# A nanobody against Gyeongsanvirus internal virion protein A

The nanobody covered a surface of internal virion protein A built from strands and adjoining loops, where aromatic and aliphatic side chains lay among polar groups.

Target sequence: MNGLPSEMNLLLGFRTSNRLYAVVWGEEIVAVFGIGGVPGVIGFPWMLASPSLSKIRKSFLRECREYVAGMLQEYRHLENYVWAKNEVHIQWLKWLGFEFEPAAPFGINDEPFHRFYRSM

Starting nanobody: QVQLVESGGGLVQPGGSLRLSCAASGFTLRDRYSSWVRQAPGEGFEWVSSIRGKGHTSDGDSAKGRFTTSRDDAKNTLYLQMSNLQPEDTGVYYCATVEMVDGRPLDVSWGQGTQVTVSS

Here is the predicted structure of the unmutated complex.
């Protein structure tokens, strides 16, 4: 089996005060992540991932620490919300150094979400 | 056409109170992640507080215990109730909004700011 590519390819995208990255493994996009917000004040990191991302999980998370550090330098405070039942993403965010508020109802169905955050 | 207009600033004595307003037009504030941001003379921007969704708020260190952020959906207006103001609270206060789609930030809008001066 071919393992992971020797490097994950990232495609830098830009949309008004935003950064967007695609995580490519072989010819497949396995995740898209990014950040937007108010530079110097508050940023909102986000990610959409396919199940295929699990095949390169360690490499991806290792790379993410450097991206999170850069996001903190650019925005100074990072936050967003994660569904409380998304145990995998919660563990990833904790490993990346985010702090969490207790779950509270959000959204149309009042599903439980955690606010996660990290400040410089 | 998207607009944010802050008002309610002024000169107050230490220990005083002010209520800032941010009137939005061209979009619905309930659909945005909205923040109060301030800038003291000669300094960078500082996150004060945020509100999103059904009225969930987050406070920066400078706002905890003294400032309350709220939103009137019928008037499409953000408020910042400030109490026990001190000279270090002097600065220009802005509202900034981030359009969010499924937790992803898209566009950022800023107001022009309103001056708050706390003089001894």
């Amino acid at each position: 089996m071919n393992g992971l590519p020797s490097e994950m390819n990232l495609l830098l995208g830009f949309r008004t005060s935003n950064r967007l990255y695609a995580v490519v493994w072989g010819e497949e996009i396995v995740a898209v992540f990014g950040i937007g917000g108010v530079p110097g004040v508050i940023g909102f990191p986000w990610m959409l991932a396919s199940p295929s991302l699990s095949k390169i999980r360690k490499s991806f998370l290792r790379e993410c620490r450097e991206y999170v550090a850069g996001m903190l330098q650019e925005y100074r405070h990072l936050e967003n919300y994660v569904w409380a039942k998304n145990e995998v993403h919660i563990q990833w965010l904790k490993w990346l150094g985010f702090e969490f508020e207790p779950a509270a109802p959000f959204g149309i169905n009042d599903e439980p979400f955690h606010r996660f955050y990290r400040s410089m | 056409q998207v607009q944010l207009v802050e008002s309610g600033g002024g000169l107050v004595q230490p220990g005083g109170s002010l209520r800032l307003s941010c009137a939005a037009s061209g979009f619905t504030l309930r659909d945005r992640y909205s923040s109060w941001v301030r800038q003291a003379p000669g300094e960078g921007f500082e996150w004060v507080s945020s509100i999103r969704g059904k009225g969930h708020t987050s406070d920066g260190d400078s706002a905890k215990g003294r400032f309350t952020t709220s939103r009137d959906d019928a008037k499409n207006t953000l408020y910042l109730q400030m109490s026990n103001l001190q000279p270090e609270d002097t600065g220009v206060y802005y509202c900034a909004t981030v359009e969010m789609v499924d937790g992803r930030p898209l566009d950022v809008s800023w107001g022009q700011g309103t001056q708050v001066t706390v003089s001894s």

All structures and all shifts in binding were computed predictions, and none was checked by experiment. Numbering runs sequentially along each chain, without an antibody scheme. Each round changed binder residues in the parent, the best design up to that point.

## CDR3 and the target's strands

Round 1 made p.Gly103Gln, at a glycine whose backbone hydrogen-bonded to target Asn80. Predicted affinity stayed about level with the parent's. Glutamine kept that bond and reached target Phe106, while binder His56 gained a hydrogen bond to target Tyr81, but these additions apparently counted for little, and the change was not kept.

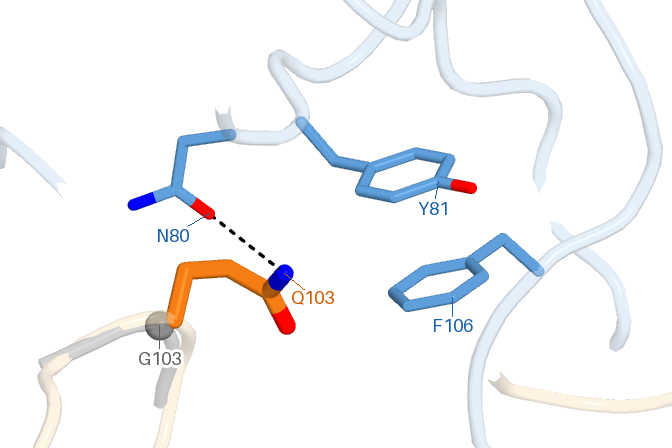
The p.Gly103Gln site, with the old residue gray, the new orange, and target Asn80, Tyr81 and Phe106 blue. Throughout, dashed lines are the polar contacts of just the one model drawn; a bond that most other predictions lack is treated as absent in the text.

Round 2, p.Gly103Pro + p.Val108Ala, changed the same glycine and a valine resting on target Gly37 and Val38. Binding was expected to fall sharply, and the binder could not be placed reliably. Proline may have distorted the loop, or alanine lost packing; the two were not separated.

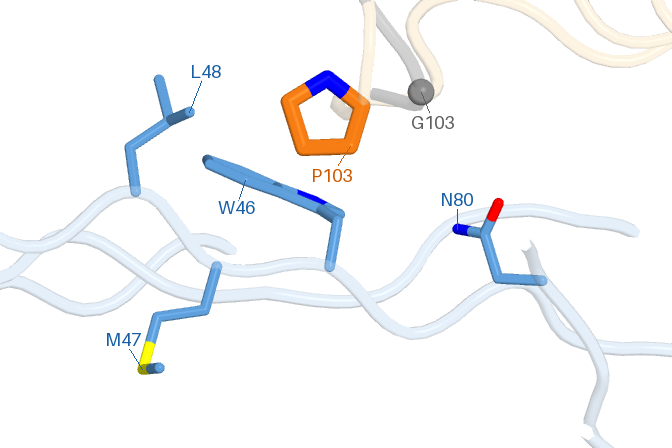
The p.Gly103Pro site with target Trp46, Met47, Leu48 and Asn80.

Round 3 made p.Arg104Ala + p.Pro105Asp. The arginine lay against target Trp46; the proline touched target Gly36, Phe44 and Trp46, and its backbone bonded to target Asn18. The swap left a much weaker predicted binder with no dependable placement. Trimming one side chain and putting a carboxylate beside aromatic rings could both have hurt.

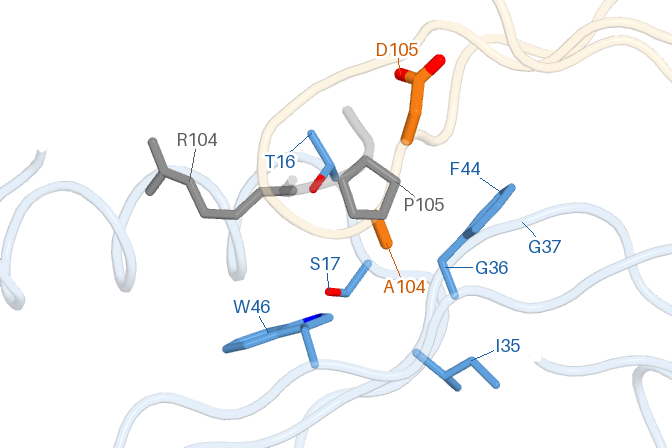
The p.Arg104Ala + p.Pro105Asp sites with target Gly36, Phe44 and Trp46.

Round 4, p.Val98Pro + p.Pro105Ile, replaced two residues touching target Phe44. Introducing the pair greatly decreased predicted affinity and left the complex uncertain. Adding one proline and removing another may have reshaped CDR3.

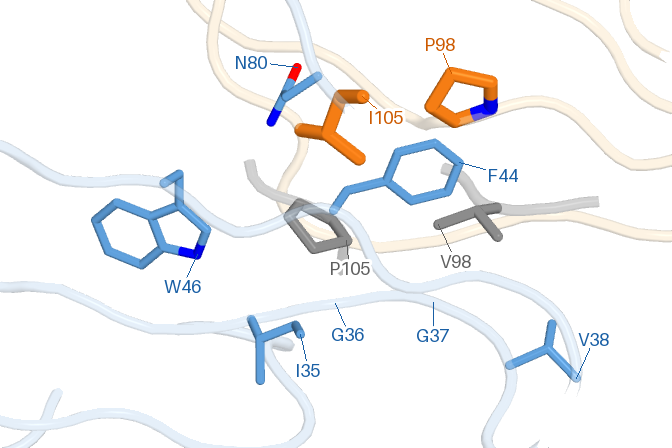
The p.Val98Pro + p.Pro105Ile sites with target Gly37, Phe44 and Trp46.

Round 5 made p.Pro105Phe alone, at the proline beside target Phe44 and Trp46. Modelled binding was roughly preserved, and the parent stayed. The binder shifted, so that phenylalanine met target Thr16, Gly36, Gly37 and Phe44, without the Asn18 bond or Trp46 contact. New packing perhaps offset those losses.

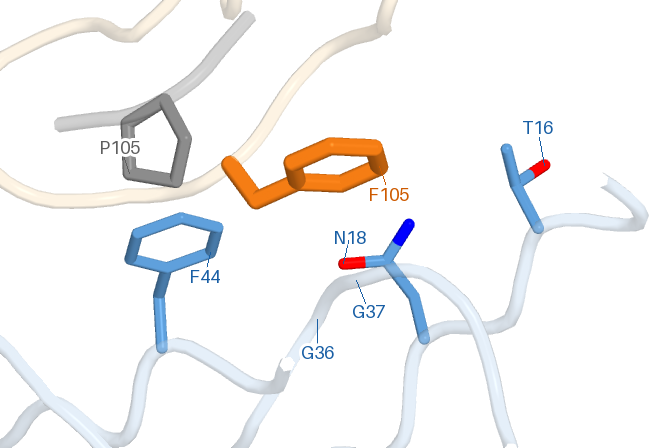
The p.Pro105Phe site with target Thr16, Gly36 and Phe44, the old binder superimposed on the new pose.

## CDR2 and the base of CDR3

Round 6, p.Ser58Gly, removed a side chain that touched and hydrogen-bonded to target Arg115. The variant's computed affinity fell, and its position was unresolved. Loss of the hydroxyl or a looser backbone could have been responsible.

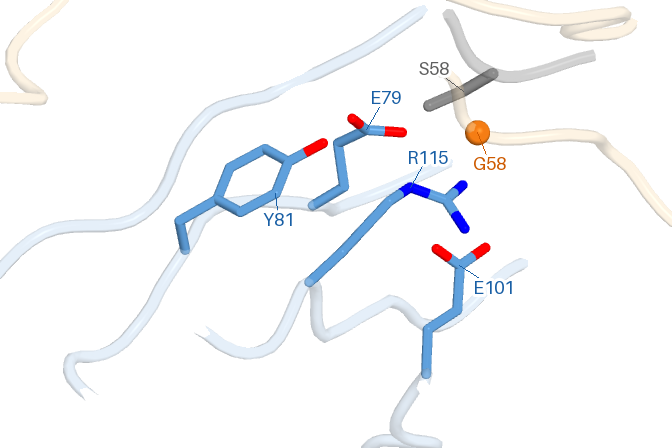
The p.Ser58Gly site with target Glu79, Tyr81 and Arg115.

Round 7 made p.Val108Tyr, where valine met target Gly37 and Val38. The model expected a steep fall in binding and gave no trustworthy arrangement. Tyrosine was probably too bulky so near the target's backbone.

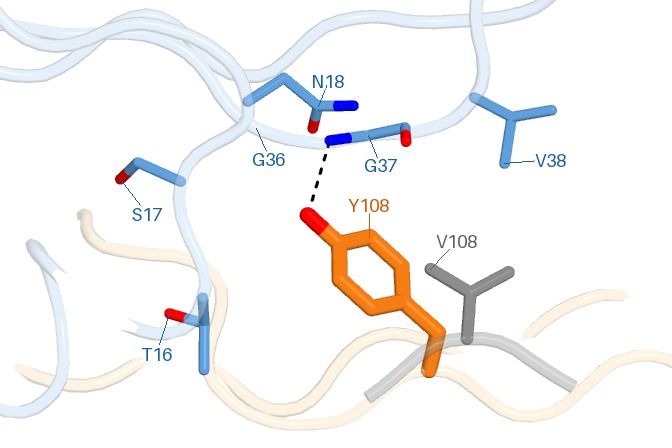
The p.Val108Tyr site with target Asn18, Gly37 and Val38.

Round 8, p.His56Asn + p.Val108Thr, changed that valine and a histidine hydrogen-bonded to the backbone of target Pro105. The swap gave a stronger predicted binder, which became the parent. Binder Asn56 lay against target Phe106, binder Thr108 hydrogen-bonded to the backbone of target Gly37, and binder Val98 also reached that glycine. Threonine offers valine's shape with a hydroxyl, which plausibly suited exposed backbone, though neither change was tested alone.

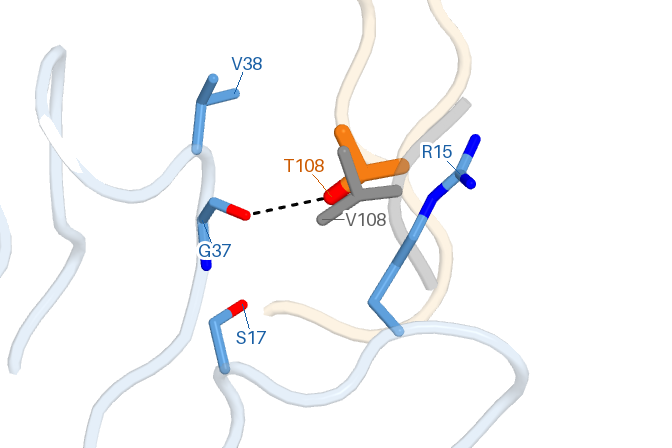
The p.Val108Thr site with target Gly37 and Val38.

Round 9 made p.Val98Thr, at the valine now touching target Gly37 and Phe44. Introducing it increased predicted affinity, and it was carried forward. Threonine retained only the Phe44 contact, so the contacts did not explain the gain.

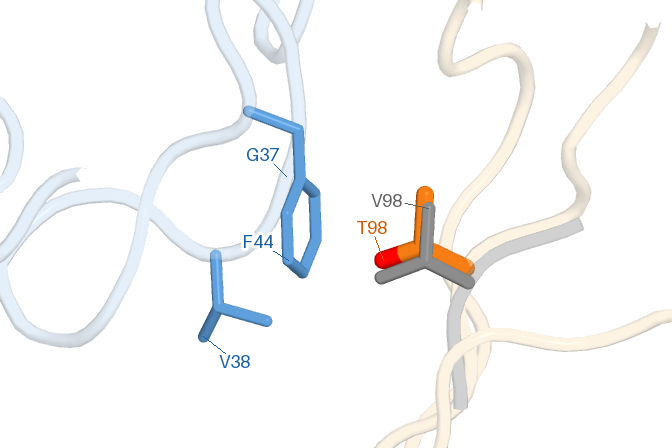
The p.Val98Thr site with target Gly37, Val38 and Phe44.

Round 10, p.Asn56Tyr, replaced an asparagine that in this parent only grazed target Tyr81, Pro105 and Phe106. Modelled binding was severely impaired. Tyrosine touched target Pro105 and bonded to its backbone, while binder Ser58 switched its hydrogen bond from target Glu79 to Arg115. The ring may have displaced CDR2, but the contacts hardly accounted for so large a loss.

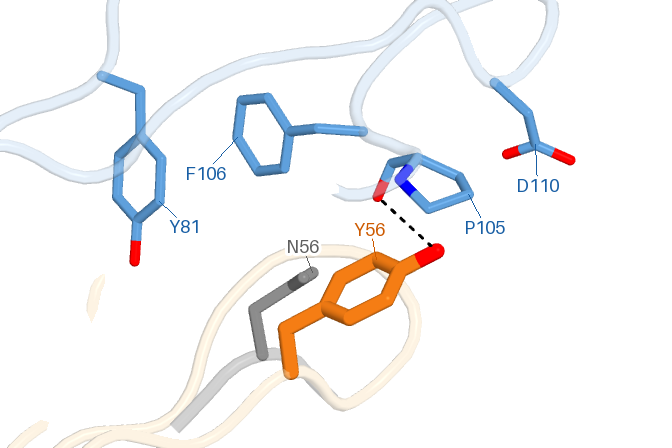
The p.Asn56Tyr site with target Tyr81, Pro105 and Phe106.

## CDR3 near the target's amino-terminal region

Round 11 made p.Asp107Ser, at an aspartate forming a salt bridge with target Arg15. Predicted affinity stayed about level, and the parent was retained. Serine found no lasting partner, which suggested that the bridge contributed little, as is common for solvent-exposed ion pairs.

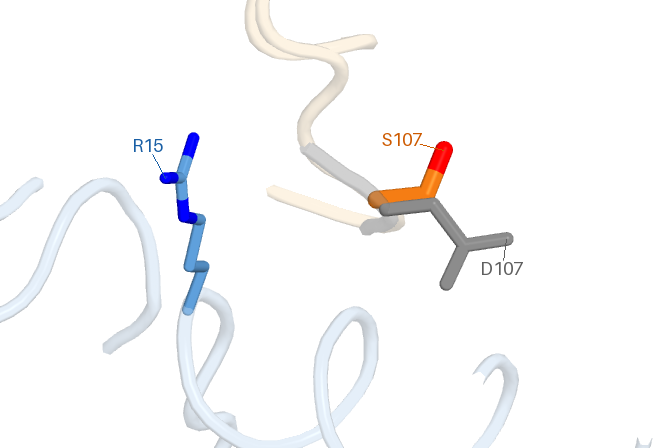
The p.Asp107Ser site with target Arg15.

Round 12, p.Leu106Tyr + p.Asp107Thr, changed that aspartate and a leucine whose backbone bonded to target Asn18. Binding was expected to fall. Tyrosine leaned on target Arg15 without the Asn18 bond, and threonine made no stable contact. Since the bridge had seemed dispensable, suspicion fell on the tyrosine, although threonine's branching could also have mattered.

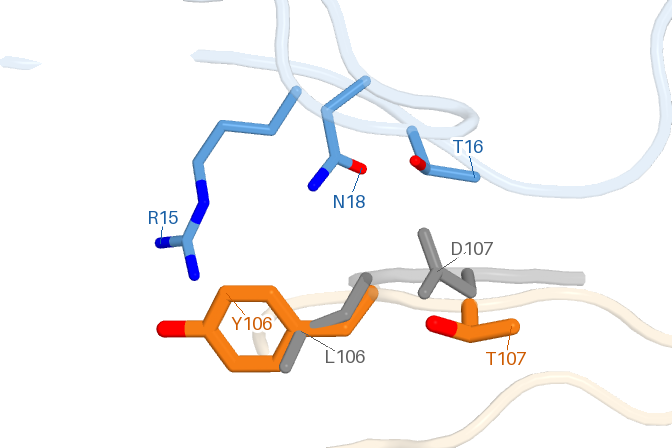
The p.Leu106Tyr + p.Asp107Thr sites with target Arg15, Thr16 and Asn18.

## Around the target's aromatic residues

Round 13 made p.Tyr33Asn in CDR1, where tyrosine touched target Phe44 and Glu79 and hydrogen-bonded to the latter. The swap produced a stronger predicted binder and a new parent. Asparagine kept the Phe44 contact, and binder Arg52 gained a hydrogen bond to target Asn80. The smaller residue may have given that arginine room to settle.

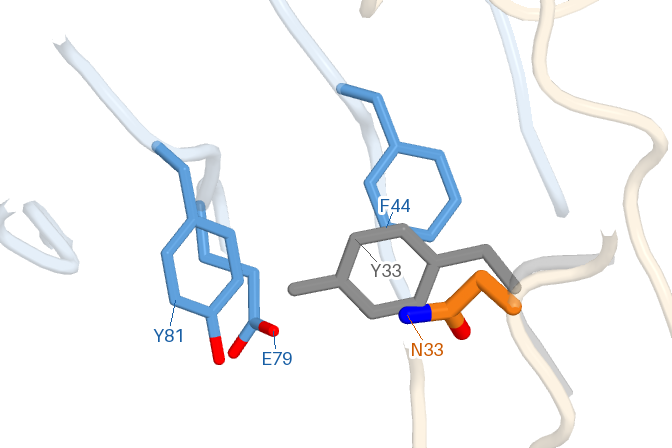
The p.Tyr33Asn site with target Phe44, Glu79 and Tyr81.

Round 14, p.Arg52Phe, replaced this CDR2 arginine, which also lay across target Tyr81 and Phe106. Introducing phenylalanine decreased computed affinity. The ring met target Phe44, Glu79, Tyr81 and Phe106, but the Asn80 bond vanished and binder Phe45 lost target Val41. Broader packing apparently could not repay those losses.

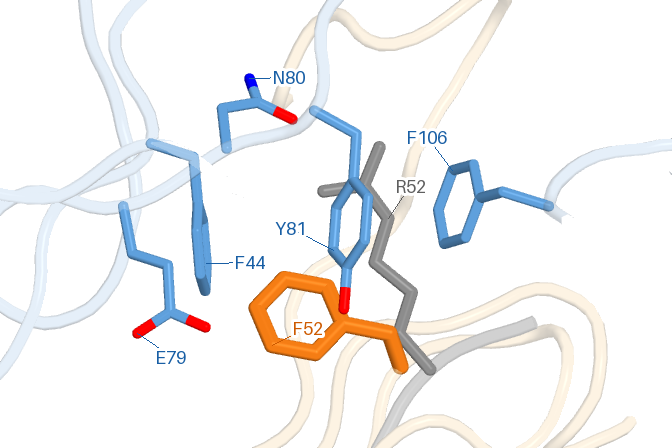
The p.Arg52Phe site with target Phe44, Asn80, Tyr81 and Phe106.

Round 15 made p.Pro105Lys, at the binder proline still seated on target Gly36, Phe44 and Trp46. Predicted binding was greatly impaired, with no credible docking. This largely nonpolar site had tolerated phenylalanine and probably disfavored a charge.

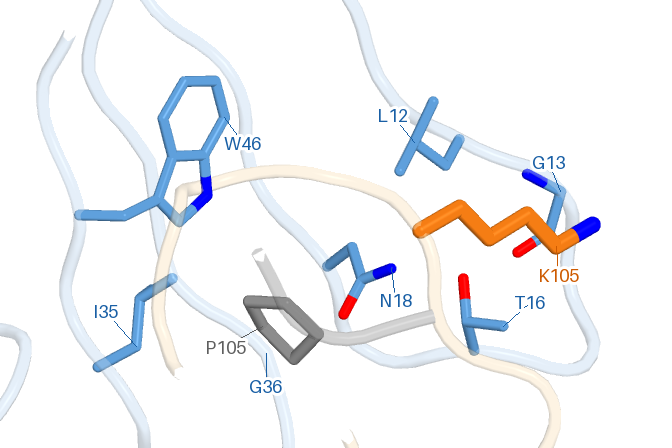
The p.Pro105Lys variant superimposed on the earlier pose, with target Asn18, Gly36 and Trp46.

## The flanks of the interface

Round 16, p.Asn56Glu, changed an asparagine that by then rested on target Tyr81 and Phe106 and bonded to the backbone of target Pro105. The model expected binding to fall. Glutamate kept only the Phe106 contact, perhaps because a carboxylate, unlike an amide, cannot donate a hydrogen bond to a backbone carbonyl.

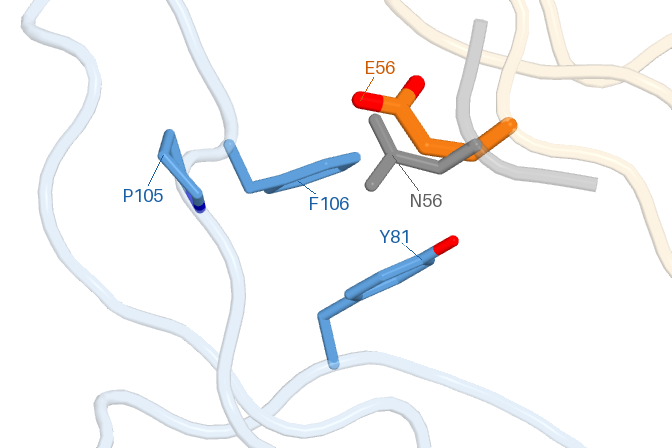
The p.Asn56Glu site with target Tyr81, Pro105 and Phe106.

Round 17 made p.Ser35Thr + p.Asp107Leu. In this parent, the serine only brushed target Ile42, and the aspartate target Thr16. The swap left a far weaker predicted binder that could not be positioned reliably. Such faint contacts did not explain the loss, and neither change could be singled out.

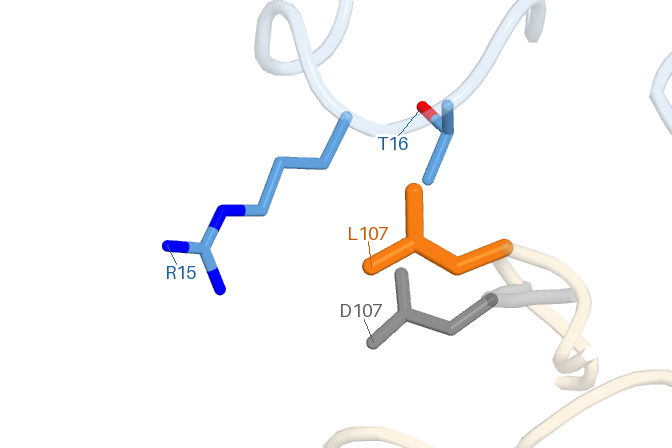
The p.Asp107Leu site with target Arg15 and Thr16, the variant superimposed on the earlier pose.

## The interface as a whole

The best design came from round 13 and carried p.Tyr33Asn + p.His56Asn + p.Val98Thr + p.Val108Thr. It was predicted to bind far better than the start, with a confidently modelled interface.

Final nanobody: QVQLVESGGGLVQPGGSLRLSCAASGFTLRDRNSSWVRQAPGEGFEWVSSIRGKGNTSDGDSAKGRFTTSRDDAKNTLYLQMSNLQPEDTGVYYCATTEMVDGRPLDTSWGQGTQVTVSS

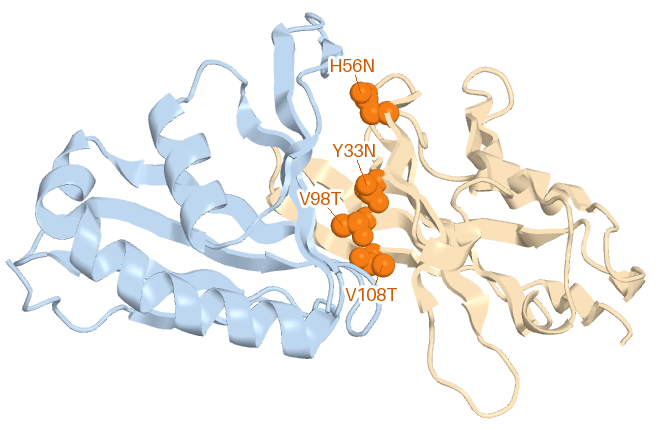
The final complex, with the target pale blue, the binder pale orange, and side chains differing from the start as orange spheres.

The predictions favored a binder that covered target Phe44 and Trp46 using its Asn33, Thr98, Met100, Arg104 and Pro105, with proline or phenylalanine acceptable at 105. Binder framework residues Val37, Phe45, Trp47 and Trp110 supplied hydrophobic cover for target Val38, Val41 and Ile42, and binder Lys54 paired with target Asp110, although none of these was varied.

At several binder positions the predictions favored compact, neutral, polar side chains: asparagine at 33, serine at 58, threonine at 98, and the pairing of asparagine at 56 with threonine at 108. Position 52 did better with a hydrogen-bonding arginine than with phenylalanine, while the salt bridge from 107 appeared optional. They argued against charge at 105, tyrosine at 56 or 108, glutamate at 56 and glycine at 58, and, on the evidence of paired changes only, against new prolines in CDR3.